The target is the bacterial UPF0301 protein E2O60_01860, or possibly one domain of it: MTEDKANLVDKCLIATPAIKDPLFASSLVYICEHSKDGTMGLVVNHQTSQTLEDIFIQLDIECLDEAIKQQPVFIGGPVQLEQGFVLHTTTENWQKSAEISPGIHLTSSMDILQAIADNKGPEDYLVILGFSGWAAGQLESELQQNSWLTSASGAELLFHKQPGDKWQMAFDTLGFDISMLSPVSGNA

The starting binder is a nanobody of 119 residues: QVQLQESGGGLVQAGGSLRLSCAASGITISSVDAAWYRQTPGKQRERIAIIRKDGIINYVDSVKGRFTISRDDAKNTMYLQMNSLIPEDTAVYYCNLIRNFKVFDENFWGRGTQVTVSS

Residues are numbered sequentially along each chain, not by an antibody scheme. Nothing here is measured in a laboratory: structures and outcomes alike are computed.

The site combines target strands bearing E33, M40, F85, S97, A98 and L106 with loops bearing V79, Q80, Q83, K96, S108 and F131. The nanobody meets it through CDR3. Binder F101, V103 and F104 lie against largely nonpolar groups, and binder E106 rests on target V79 and F131. The backbone of binder residues 102, 103, 105 and 107 is involved in hydrogen bonding at the site. Each step edits the incumbent, the best design so far, and is compared with it.

The first step, V103L in CDR3, is predicted to weaken binding greatly. The valine sits against target K96, S97, A98, L106 and S108, with a backbone hydrogen bond to S108. The variant cannot be placed reliably, so leucine's extra carbon may be hard to accommodate in this version of the loop.

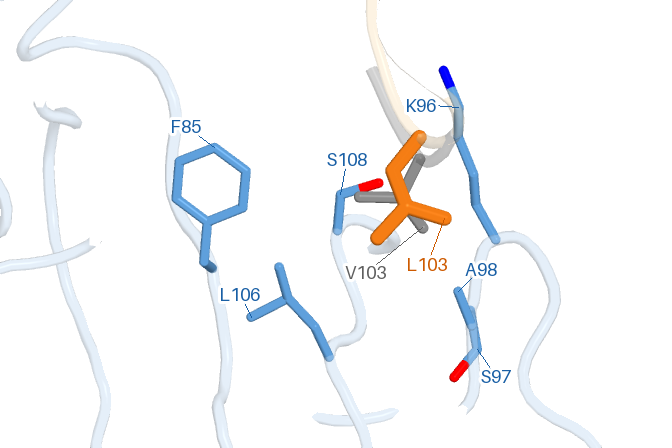
V103L near target A98, L106 and S108, with the old side chain gray, the new one orange and target residues blue, as in all the close-ups. Throughout, dashed lines are the polar contacts of just the one model drawn; some don't hold up in repeat predictions, and the text doesn't count them.

With D105H, also in CDR3, the modelled interaction gets much weaker. The aspartate's only contact is a backbone hydrogen bond to target Q80, and the variant has no dependable binding arrangement. Histidine has the same backbone, so the cause may lie in loop shape or the lost negative charge.

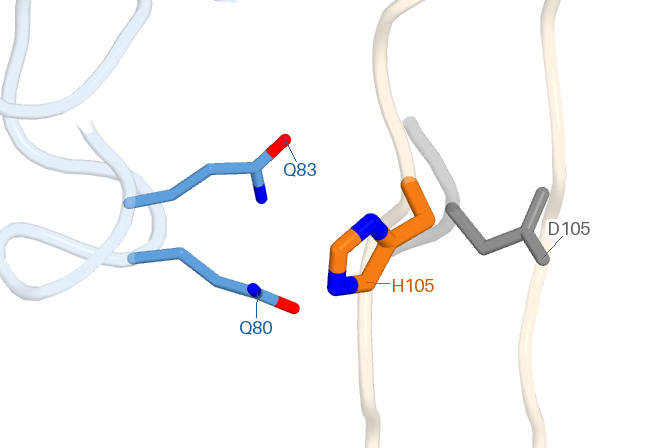
D105H with target Q80 and Q83.

The CDR3 edits F101L, V103L, F104L and N107H together are predicted to weaken binding sharply, leaving the pose uncertain. They remove the ring lying on target E33 and M40 and the ring lying on M40, Q83, F85 and F131. They also enlarge residue 103 and alter a residue whose backbone bonds to target Q80. No single edit can be blamed.

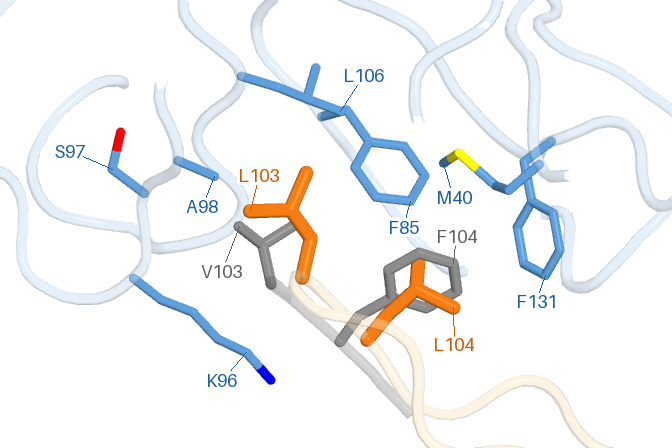
V103L and F104L among target M40, F85, L106 and F131.

Combining F101I, K102S, F104Y and E106M makes the modelled interaction far weaker. These CDR3 edits remove one ring, shorten the lysine lying on target E33 and A98, add a hydroxyl beside target F85, and neutralize the side chain on target V79 and F131. With no reliable pose, their effects cannot be separated.

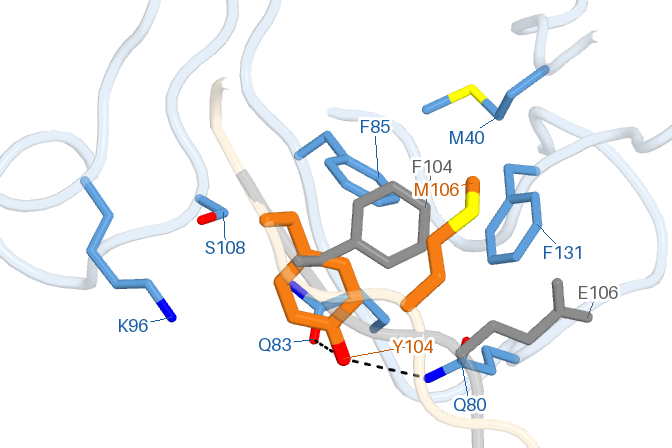
F104Y and E106M near target Q83, F85 and F131.

A large weakening of binding is predicted for F101L, V103I, D105N and E106D, which yield no settled complex. Each keeps some resemblance to the original residue, yet together they reshape the CDR3 surface facing target M40, L106 and V79. The starting design remains the incumbent.

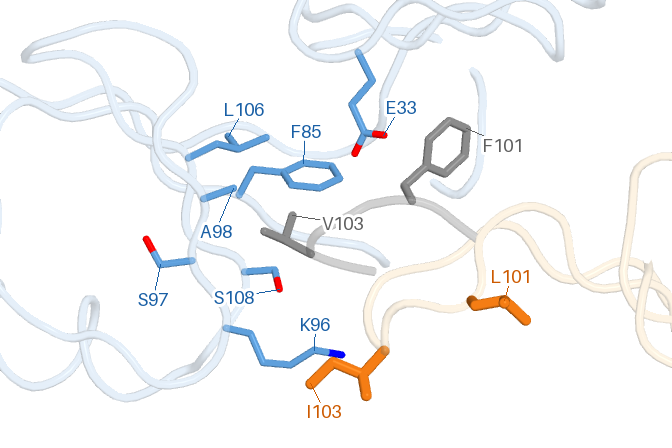
V103I and F101L laid onto the incumbent's pose, near target E33, A98 and L106.

G26S and T28P in CDR1, with R99Q and E106R in CDR3, are predicted to strengthen binding. Binder positions 26, 28 and 99 have no persistent target contact before or after. The new R106 keeps glutamate's contact with target F131, gives up V79, and both lies against and hydrogen-bonds to Q80. Binder V103 also reaches target F85. Arginine's long chain and hydrogen-bond donors plausibly suit this mixed surface, but the others could help by shaping the loops. All four edits enter the incumbent.

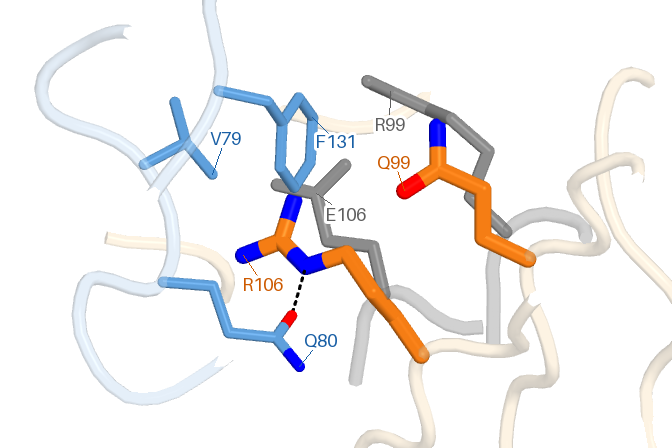
E106R and R99Q, with target V79, Q80 and F131.

Under S31G in CDR1, the modelled interaction gets weaker. The incumbent's serine rests against target D37, whereas glycine only grazes it. Losing a small polar side chain beside the carboxylate, or loosening the loop, could account for this.

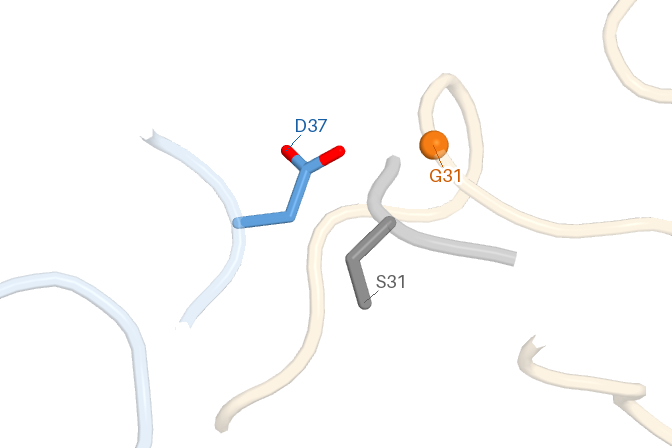
S31G beside target D37.

S31L, F101L, K102I and F104A are jointly predicted to weaken binding severely. They replace polar side chains beside target D37 and E33 with hydrocarbon and remove both rings that contact target M40 and F131. The variant finds no trustworthy placement, and the loss belongs to the set as a whole.

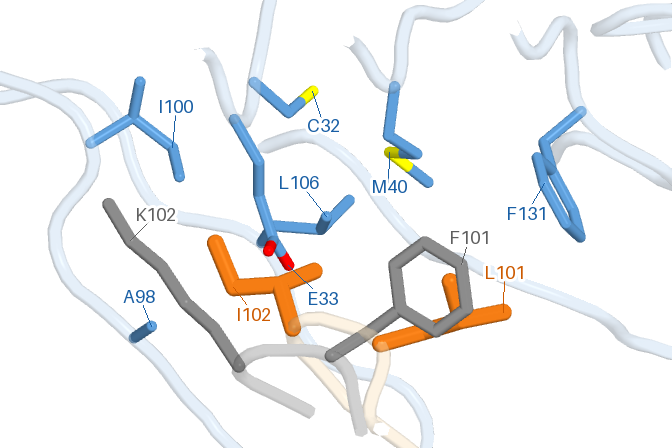
K102I and F101L laid onto the incumbent's pose, near target E33, M40 and F131.

With F104I alone, the modelled interaction gets much stronger. This CDR3 isoleucine keeps the ring's contacts with target Q83, F85 and F131 but leaves M40. Elsewhere, binder I27, P28 and K53 gain contacts with target A135, A136 and D37, respectively. Binder F101 loses target F131, and V103 loses its packing on target K96 and S108. The smaller, branched side chain seems to let the nanobody settle differently, bringing CDR1 and CDR2 closer. F104I is carried forward.

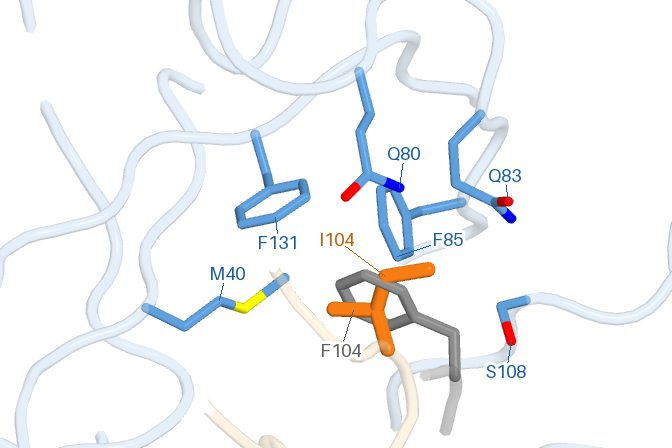
F104I among target M40, Q83, F85 and F131.

D105R is predicted to weaken binding. By now this CDR3 aspartate only brushes target Q80, and arginine does the same. The contacts do not explain the loss, though both arginine and the earlier histidine remove a negative charge and add bulk.

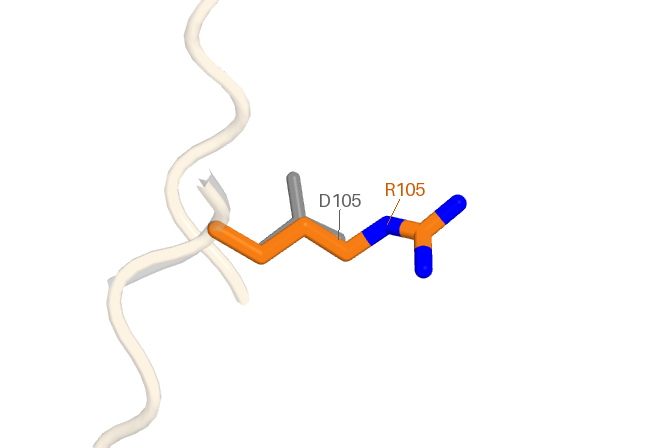
D105R, with no target residue close enough to be drawn.

V103L, tried on the present incumbent, makes the modelled interaction stronger. Leucine retains target S97, A98 and L106 and adds T107, while giving up F85 and the backbone hydrogen bond to S108. Binder F101 regains target F131, I104 gains target Q80, and K102 loses target A98. The same edit was strongly unfavorable in the starting design, so the intervening changes, perhaps the smaller neighbor at 104, appear to have made room for it. The incumbent now includes L103.

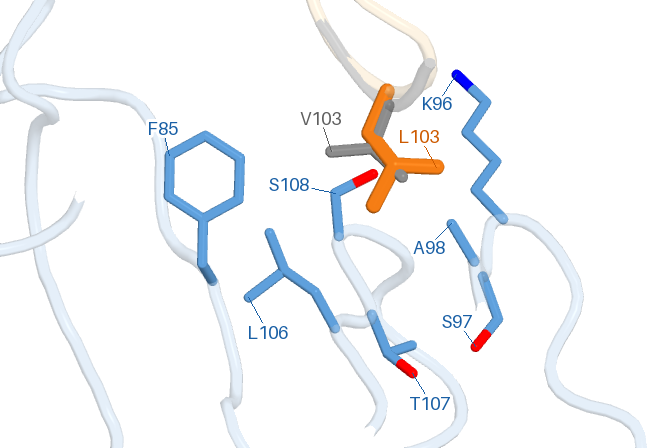
V103L against target S97, A98, L106 and T107.

K102L in CDR3 is predicted to weaken binding substantially. Leucine preserves lysine's packing and backbone hydrogen bond with target E33 and adds C32 and A98, while binder L103 gains target S108. Added contact is evidently no guarantee of improvement. Losing a positive charge near the glutamate is a plausible cause, although no salt bridge is seen there.

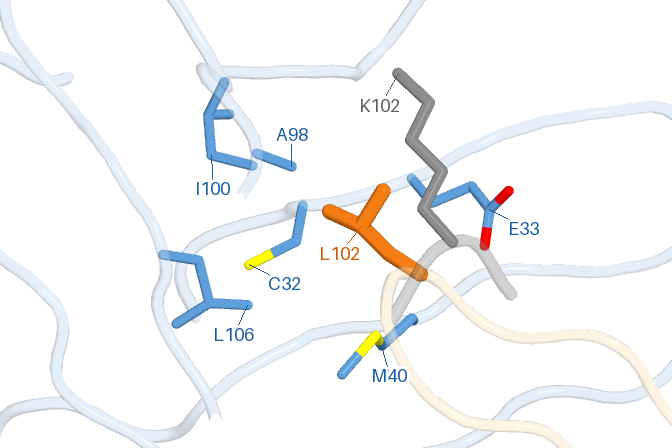
K102L near target C32, E33 and A98.

The modelled interaction gets far weaker with S26G, Q99R, I104F and D105E, three reversions and a lengthened aspartate. In this incumbent, binder Q99 hydrogen-bonds to the backbone of target D37 and W134, and I104 nestles against target Q80, Q83, F85 and F131. Binder S26 and D105 are peripheral. Larger residues at 99 and 104 may disrupt that fit, but the variant's pose is too uncertain to tell.

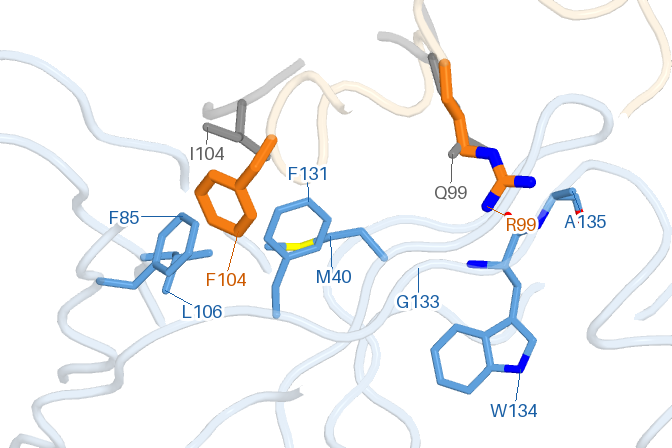
I104F and Q99R laid onto the incumbent's pose, near target F85, F131 and W134.

For S31K, a steep weakening of binding is predicted. A lysine in CDR1 might seem a natural partner for target D37, but it only skims D37 and K36, and binder I104 loses target Q80. Its length, or its charge near target K36, may be the trouble. Given the glycine result too, serine seems well sized for this spot.

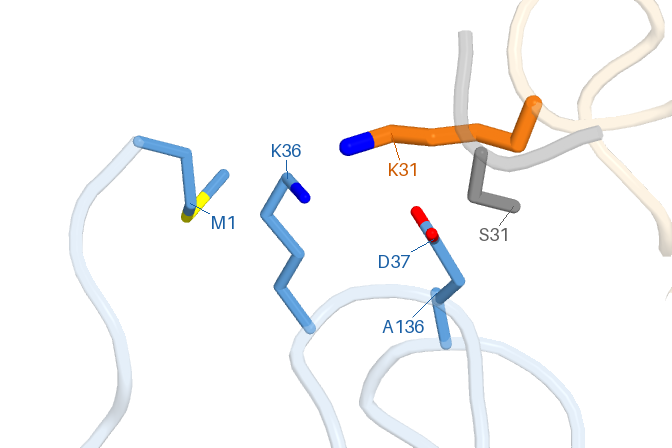
S31K near target K36 and D37.

F101M leaves the modelled interaction much weaker. The CDR3 phenylalanine spans target E33, T39, M40 and F131, and with methionine no convincing complex emerges. Because this edit stands alone, it suggests that a flexible nonpolar chain cannot substitute for the broad, rigid ring.

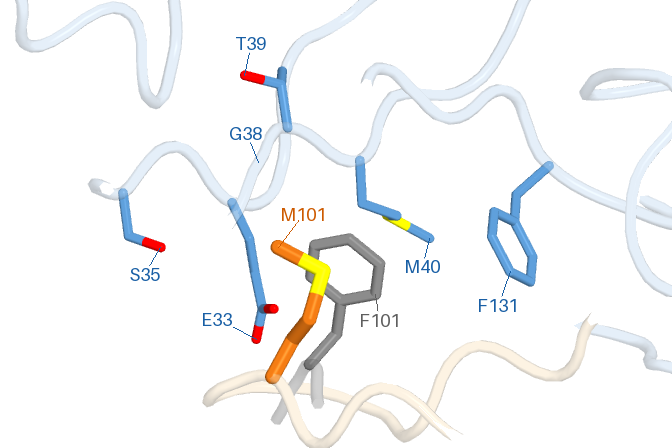
F101M among target E33, T39, M40 and F131.

P28T, Q99R, F101M and L103A together are predicted to weaken binding greatly, with no dependable pose. They replace the CDR1 proline on target A136, the glutamine bonded to the target backbone, the ring on target M40 and the leucine on target L106. F101M alone is already very costly, so little can be concluded about the others.

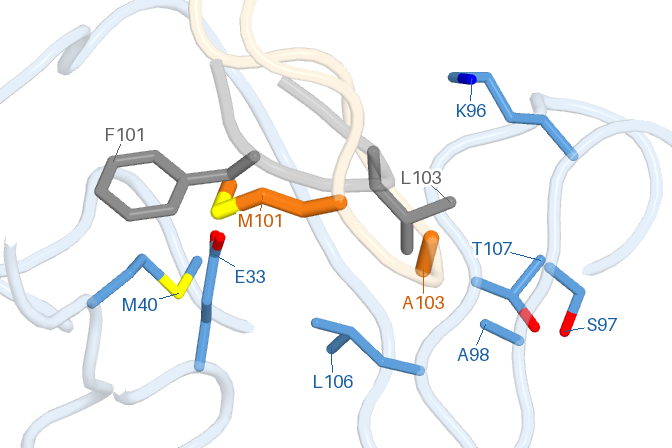
L103A and F101M near target E33, M40, A98 and L106.

The best design overall carries G26S, T28P, R99Q, V103L, F104I and E106R. It is predicted to bind much more strongly than the start, with a confidently modelled interface: QVQLQESGGGLVQAGGSLRLSCAASSIPISSVDAAWYRQTPGKQRERIAIIRKDGIINYVDSVKGRFTISRDDAKNTMYLQMNSLIPEDTAVYYCNLIQNFKLIDRNFWGRGTQVTVSS

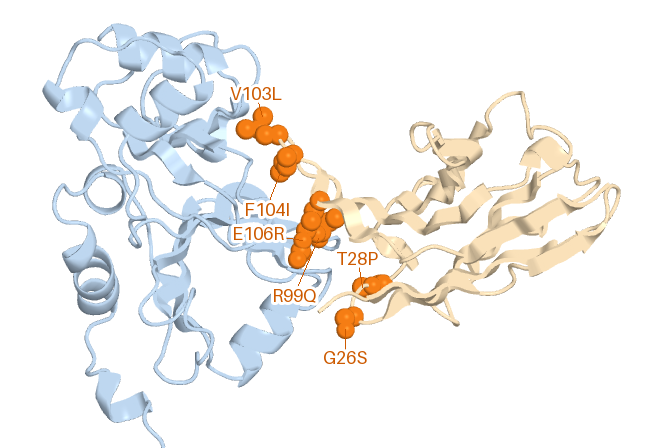
The final complex, with the target pale blue, the binder pale orange and side chains that differ from the start as orange spheres.

Against this target, the predictions favor a CDR3 with a closely fitted nonpolar core. Binder position 101 suits an aromatic ring over target M40 and F131. Position 104 suits a branched isoleucine against target F85 and F131, and position 103 suits leucine against target A98 and L106, though only in the remodelled loop.

Around that core, the predictions favor binder K102 beside target E33, S31 beside target D37, and the peripheral D105. The best design also uses Q99 to bond to the target backbone and R106 to lie on target V79, F131 and G133 while bonding to the backbone of G133. Binder I27 and P28 cover target A135 and A136, and K53 forms a salt bridge with target D37, although none of these five is tested alone. The predictions disfavor methionine at 101, leucine at 102, glycine or lysine at 31, histidine or arginine at 105, and replacing several core residues at once.